Scientist: The binder covers a mostly helical surface near the target's C-terminus, with aliphatic side chains beside several arginines. The target is a nucleotidyltransferase family protein from an unclassified Demequina.

Its sequence is: MLDWDEVRARIVALGMGLDDVILMGSGPMLAHGLVDRIGDVDLVARGAAWRHAALCGSSEAGARGDQVVRLHGSVEVFSGWFGRPADEVFATASRVDGILVGSLEEVLAFKLVLGRPKDLPHIAILREAIRRSGTSFS

The starting minibinder, 87 residues long, is: MRYRLEVERVETEGGERLAATLFNEPDDVVLIFFAKDAREAIREMRKAKRKAKSETDREAYQKSIEKIRRFHREGGNAALYVLEVER

A model of the two together, with the target as the first chain:
Amino acid sequence: MLDWDEVRARIVALGMGLDDVILMGSGPMLAHGLVDRIGDVDLVARGAAWRHAALCGSSEAGARGDQVVRLHGSVEVFSGWFGRPADEVFATASRVDGILVGSLEEVLAFKLVLGRPKDLPHIAILREAIRRSGTSFS
Amino acid sequence: MRYRLEVERVETEGGERLAATLFNEPDDVVLIFFAKDAREAIREMRKAKRKAKSETDREAYQKSIEKIRRFHREGGNAALYVLEVER
């Protein structure tokens, strides 16, 4: 299980251009302090960053047409996200401590698509966080 | 005492599911589950009611059953119900 500093260090150590890699999976929850630790580092990379990742490890076809490179340290780099082109997830990204992270709405969306009972605690946290950010007092 | 029940139809990799989330104030999740349909969702609520440690939670689960039946009858994709519970 990795904390935010450990995750950030692993991303930076890959040597990819940070504007062309984005943290997905449960990573945005960690970046925003909603959880203390995560088990895997899931990245989406585009352009030269993707090509760099593909030189660092063995790539294989993903379930929805994405390519994935599995690296040491529980790092996986995808060429897209659940069959969507990489640029779509970058469109809503924010930057946290130098790292692009996917939106909490994107994290909730893919966890709902997975529909796994083990994700229910994260889904609860995400729903609470999204409601608070969308709530206005008027 | 106020609870809120969210019920949503979700297309998962395993097929369509109902996602149910019950909150109490101040927006703490009390119960969350996936169910394949309204019958299973009601079964989950009944299990939670049998195990409930407070009367307010127990009443909230009972009111949630009534709202899940309504959700099923109305056929919508999502609903948010406010449940007023007396102490």
């Amino acid at each position: 299980m990795l904390d935010w500093d450990e995750v950030r260090a692993r991303i930076v150590a890959l040597g990819m251009g940070l504007d062309d890699v984005i943290l997905m999976g449960s990573g945005p929850m960690l970046a925003h302090g909603l959880v203390d630790r995560i088990g895997d580092v899931d990245l989406v990379a585009r352009g030269a960053a993707w090509r760099h990742a593909a030189l660092c490890g063995s790539s294989e076809a993903g379930a929805r047409g994405d390519q994935v490179v599995r690296l040491h340290g529980s790092v996986e780099v995808f060429s897209g996200w659940f069959g969507r082109p990489a640029d779509e997830v970058f469109a809503t990204a924010s930057r946290v401590d130098g790292i692009l992270v996917g939106s909490l709405e994107e994290v909730l969306a893919f966890k709902l698509v997975l529909g796994r009972p083990k994700d229910l605690p994260h889904i609860a946290i995400l729903r609470e966080a999204i409601r608070r950010s969308g709530t206005s007092f008027s | 005492m106020r609870y809120r029940l969210e019920v949503e139809r979700v297309e998962t990799e395993g097929g369509e599911r109902l996602a149910a989330t019950l909150f109490n104030e101040p927006d703490d999740v009390v119960l969350i589950f996936f169910a394949k349909d309204a019958r299973e969702a009601i079964r989950e609520m009944r299990k939670a009611k049998r195990k409930a440690k407070s009367e307010t939670d127990r009443e909230a689960y009972q009111k949630s059953i009534e709202k899940i039946r309504r959700f099923h009858r109305e056929g919508g994709n999502a609903a948010l119900y406010v449940l007023e519970v007396e102490r």

Colleague: All the structures and outcomes here are computed from models of the interface, not measured.

Scientist: The first candidate changes I to W at position 32, on the binder's third strand, where isoleucine rests against target L120, I123 and A124. Where does it stand relative to the start?

Colleague: Far behind in predicted binding, so the start remains the incumbent. No reliable pose emerges; tryptophan is probably too bulky to sit against that helix.

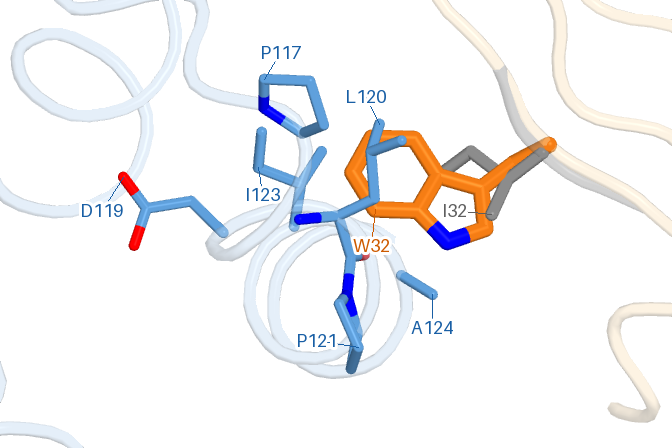
I to W at position 32, overlaid on the earlier pose, with the old side chain gray, the new one orange and target residues, including L120, I123 and A124, blue. Dashes in these pictures mark polar contacts in a single prediction; a bond that most other predictions lack is treated as absent in the text.

Scientist: Binder F23, on the second strand, lies against target R127 and R131. Does F to K at position 23 affect binding?

Colleague: It seems to: predicted binding weakens sharply, and the binder's placement becomes uncertain. Lysine likely loses the ring's packing while adding positive charge beside the arginines.

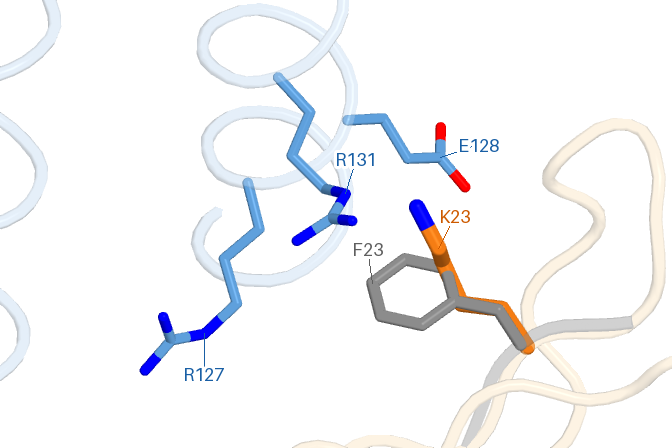
F to K at position 23, overlaid on the earlier pose, with target R127 and R131.

Scientist: Take P to D at position 26 with D to K at position 28. In this binder loop, P26 has no stable contact and D28 sits near target E128. How does the affinity compare?

Colleague: It is predicted to outperform the incumbent by far, so both changes carry forward. D26 has no stable contact either, and K28 lies near another like charge, target R132. Relieving repulsion from E128 may help, but neither change is isolated.

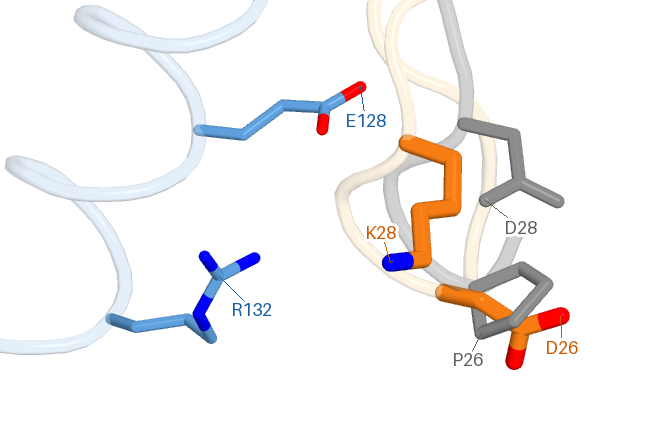
P to D at position 26 and D to K at position 28, with target E128 and R132.

Scientist: On the first strand, binder R4 is close to the similarly charged target R131. Any penalty from R to W at position 4?

Colleague: Yes, a predicted penalty. Tryptophan packs against R131 and the like-charge pairing is gone, so the contacts don't explain the loss.

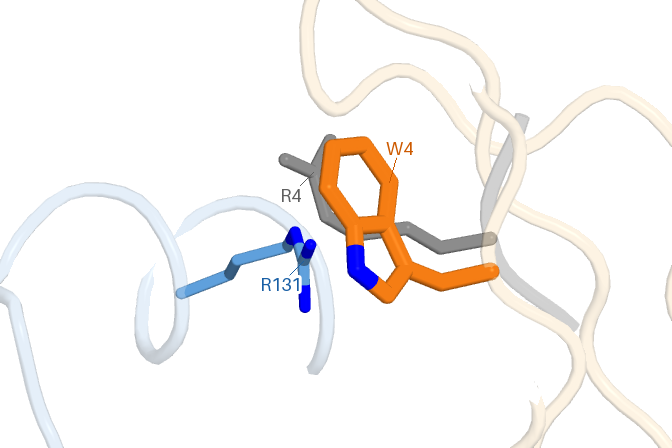
R to W at position 4, with target R131.

Scientist: In the incumbent's loop, D27 forms a salt bridge with target R131, while V29 touches target A124 and E128 and has a backbone hydrogen bond to E128. Up, down or flat for D to A at position 27 with V to M at position 29?

Colleague: Far down, by prediction, with no dependable pose. The missing charge, the longer methionine or both could be responsible.

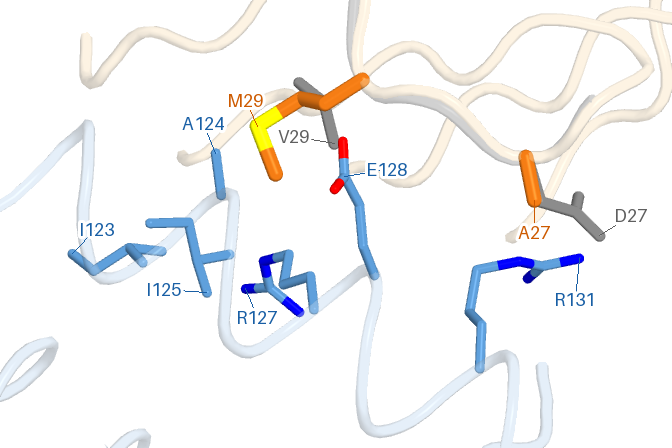
D to A at position 27 and V to M at position 29, overlaid on the earlier pose, with target A124, E128 and R131.

Scientist: Binder T21, on the second strand, packs against target R127 and hydrogen-bonds to it. Is T to E at position 21 beneficial, detrimental or neutral?

Colleague: Strongly detrimental in the model, which cannot place the binder reliably. An acid near arginine sounds attractive, but the site may need threonine's compact, strand-favoring shape.

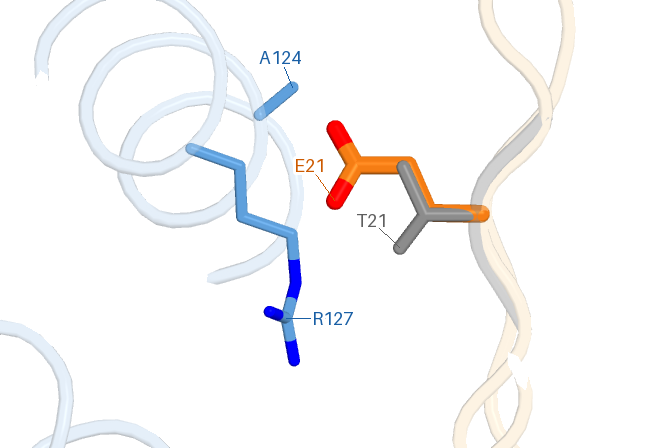
T to E at position 21, overlaid on the earlier pose, with target A124 and R127.

Scientist: On the binder's first strand, E8 forms a salt bridge with target R127, and V10 touches target L112. Where does E to D at position 8 with V to D at position 10 stand?

Colleague: Far behind the incumbent, as modelled. D8 keeps the bridge, but D10 only grazes L112. Binder T12 loses target G115, E13 loses its backbone bond to target V113, and F34 trades target L112 for P117, while binder R17 gains a hydrogen bond to L112's backbone. I suspect the charge beside leucine, though the changes come together.

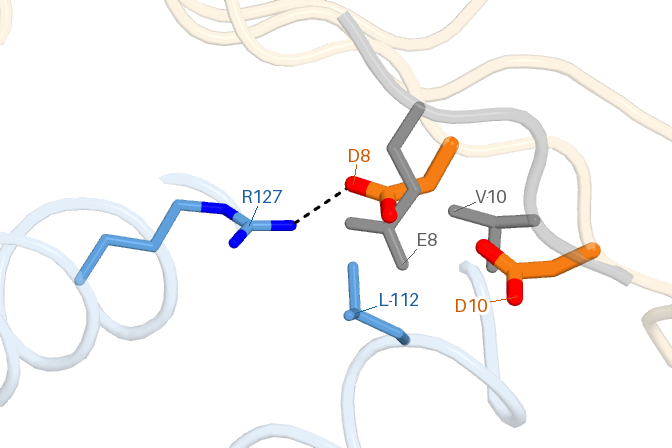
E to D at position 8 and V to D at position 10, with target L112 and R127.

Scientist: Does D to S at position 27, replacing the loop aspartate paired with target R131, affect binding?

Colleague: It appears to: computed binding weakens. Serine still touches R131 but cannot form the salt bridge, which suggests the charge matters.

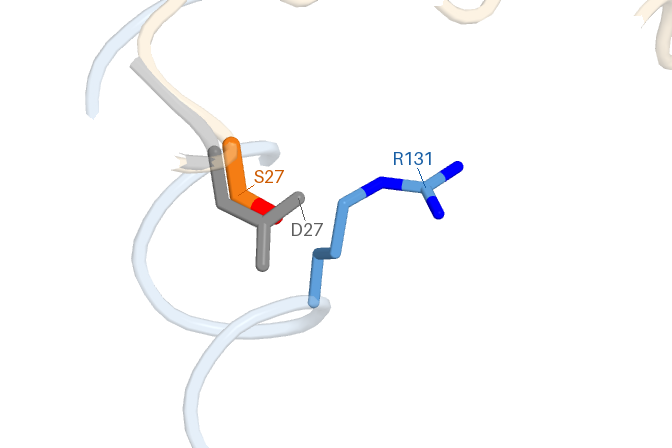
D to S at position 27, with target R131.

Scientist: Now V to K at position 29, where the loop valine meets target A124 and E128. How does it compare with the incumbent?

Colleague: It falls far short in predicted affinity, without a convincing pose. Lysine could in principle pair with E128, but compact nonpolar packing seems more valuable.

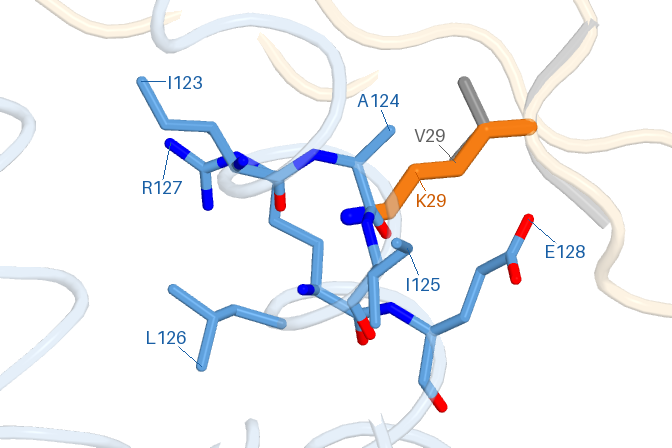
V to K at position 29, overlaid on the earlier pose, with target A124 and E128.

Scientist: Binder F34, on the third strand, covers target L112, G115, R116, L120 and I123. Any penalty from F to M at position 34?

Colleague: Yes, a large one is predicted. Methionine retains only G115 and L120. A flexible chain apparently cannot cover this patch as a broad ring does.

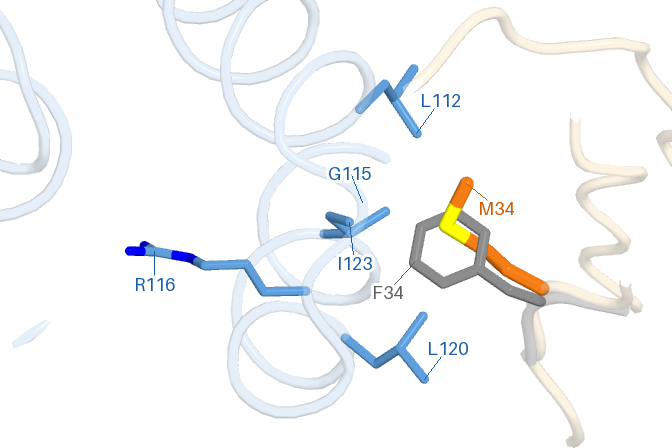
F to M at position 34, with target L112, G115, R116, L120 and I123.

Scientist: V to T at position 29 replaces the valine against target A124 and E128 with something of similar shape. Up, down or flat?

Colleague: Steeply down in the prediction, and the pose is uncertain. A hydroxyl replaces a methyl at nearly the same size, so polarity is the likely problem.

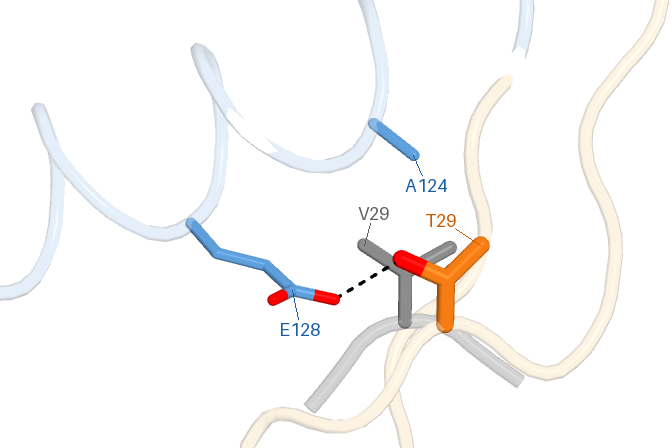
V to T at position 29, with target A124 and E128.

Scientist: Binder E13, in a loop, has a salt bridge to target R64, plus packing and a backbone hydrogen bond with target V113. Binder F23 lies on target R127 and R131. Which label fits E to V at position 13 with F to D at position 23?

Colleague: Highly detrimental, as computed, with no trustworthy pose. Losing either the salt bridge or the aromatic packing could account for it; this candidate cannot separate them.

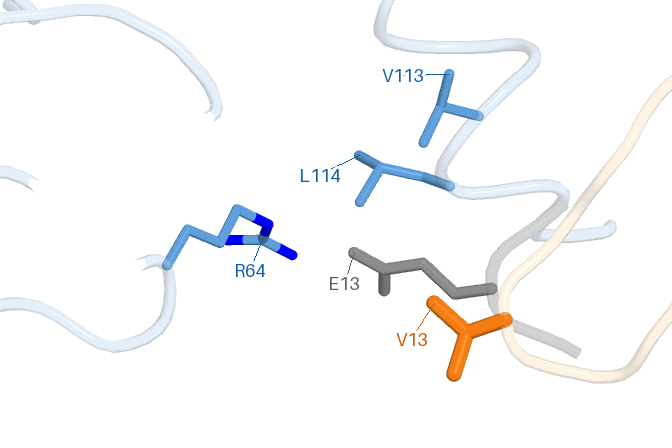
E to V at position 13, overlaid on the earlier pose, with target R64 and V113.

Scientist: Back to the strand isoleucine against target L120, I123 and A124. Where does I to F at position 32 stand?

Colleague: Far behind the incumbent in expected binding, with its placement in doubt. As with tryptophan, an aromatic ring probably doesn't fit.

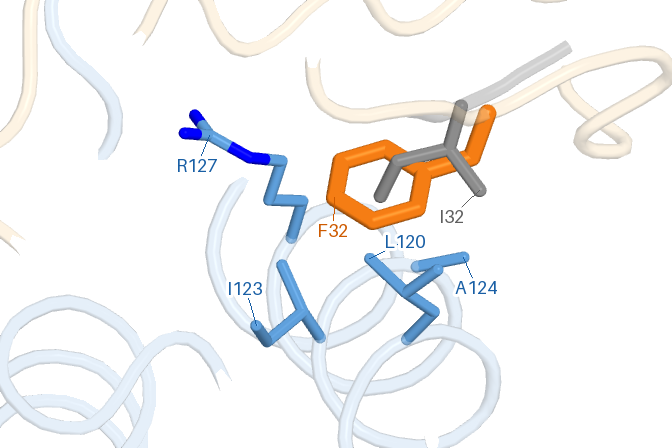
I to F at position 32, with target L120, I123 and A124.

Scientist: Binder E11, on the first strand, brushes target V113, and F34 covers the patch around target L112 and L120. Does E to D at position 11 with F to Y at position 34 affect binding?

Colleague: It seems to: modelled binding weakens greatly, and no pose is dependable. Burying tyrosine's hydroxyl may be costly, but the shorter acid could contribute too.

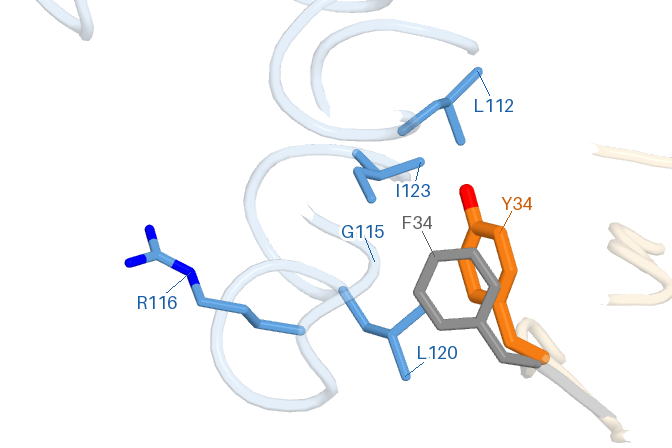
F to Y at position 34, overlaid on the earlier pose, with target L112, G115, L120 and I123.

Scientist: Next is R to E at position 4, replacing the strand arginine near target R131. How does its affinity compare?

Colleague: It outperforms the incumbent in the prediction and takes its place. E4 forms a salt bridge with R131. Turning repulsion into charge attraction, which tryptophan cannot offer, is the likely benefit.

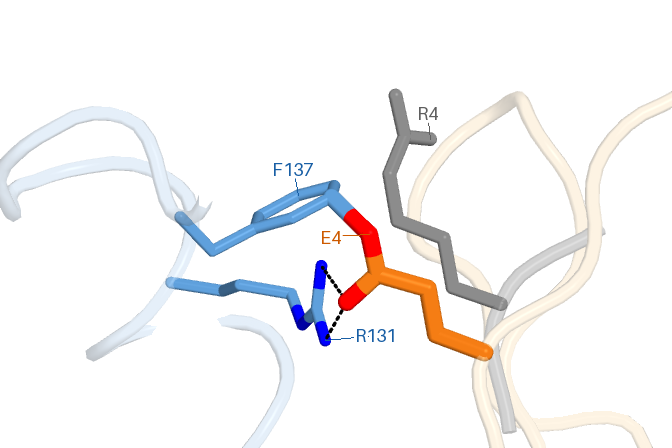
R to E at position 4, with target R131 and F137.

Scientist: Binder T21 packs and hydrogen-bonds with target R127, and binder K28 sits near target R132. Any penalty from T to Q at position 21 with K to E at position 28?

Colleague: Yes, a heavy predicted penalty. Q21 keeps both interactions with R127, and E28 just brushes target E128. The contacts explain little, though a longer residue at 21 or an acid back near E128 might hurt.

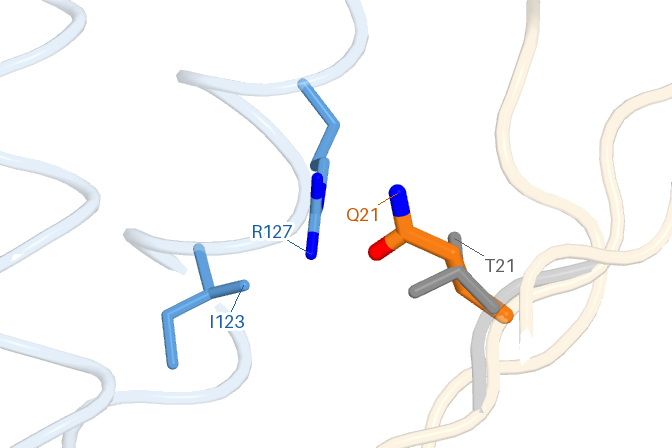
T to Q at position 21, with target I123 and R127.

Scientist: Binder A19, on the second strand, makes no consistent target contact. Up, down or flat for A to L at position 19?

Colleague: Up in predicted binding, making this the incumbent. Leucine lightly touches target L112, L120, I123 and R127, while binder F34 loses contact with target R116. It plausibly fills a gap that alanine leaves open.

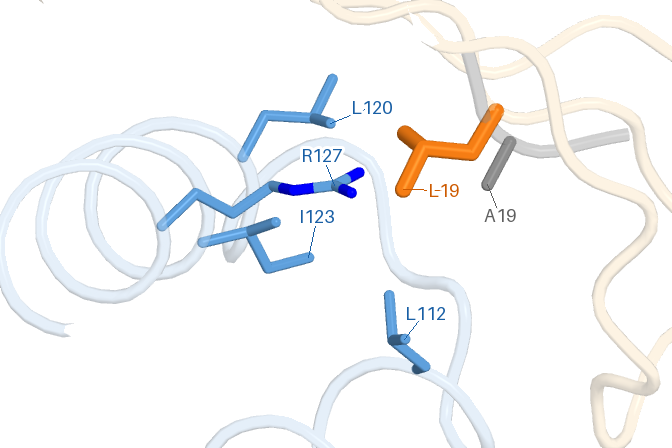
A to L at position 19, with target L112, L120, I123 and R127.

Scientist: Binder E4 pairs with target R131, and F23 rests on target R127 and R131. Which label for E to R at position 4 with F to I at position 23?

Colleague: Severely detrimental, by prediction. R4 again faces a like charge, and I23 makes no stable contact. Binder D27 stops packing against R131, and V29 loses its packing and hydrogen bond with target E128. Reversing the earlier gain probably costs something, and removing the ring may loosen the nearby loop.

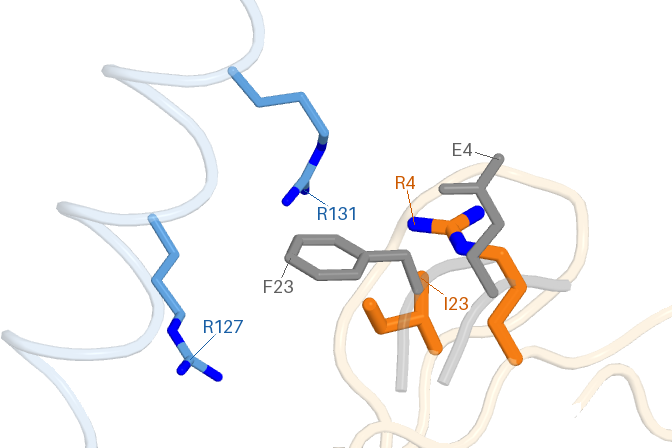
E to R at position 4 and F to I at position 23, with target R127 and R131.

Scientist: Which candidate is best overall?

Colleague: The one combining R to E at position 4, A to L at position 19, P to D at position 26 and D to K at position 28. It is predicted to bind far better than the start, with a confidently modelled interface.

Its sequence is: MRYELEVERVETEGGERLLATLFNEDDKVVLIFFAKDAREAIREMRKAKRKAKSETDREAYQKSIEKIRRFHREGGNAALYVLEVER

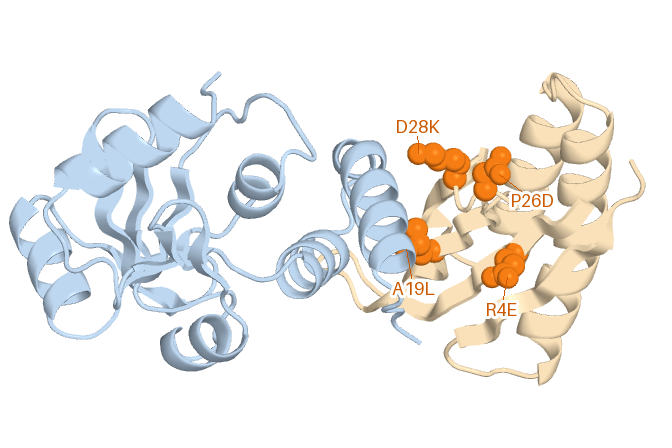
The final complex, with the target pale blue, the binder pale orange and side chains that differ from the start as orange spheres.

Scientist: So what does this target want from a binder?

Colleague: The predictions favor a closely fitted nonpolar center: F34 and L19 toward target L112, L120 and I123, with I32 and V29 along the helix around target A124. Around target R127 and R131, they favor the ring of F23, a compact T21, and acids at binder positions 4 and 27. The best candidate also keeps E6 and E8 paired with target R127, V10 on target L112, and E13 against target R64 and V113, though none is changed alone. Binder D26 and K28 are favored as a pair.

The predictions argue against aromatics at 32, polar residues at 29, methionine at 34 and losing the ring at 23. More tentatively, they discourage acids at 10 and 28 and a hydroxyl on the ring at 34. Opposite charge alone is not enough: it helps modelled binding at position 4, where it replaces a repulsion, but hurts at 21 and 29, where it replaces a small residue already packed against the target.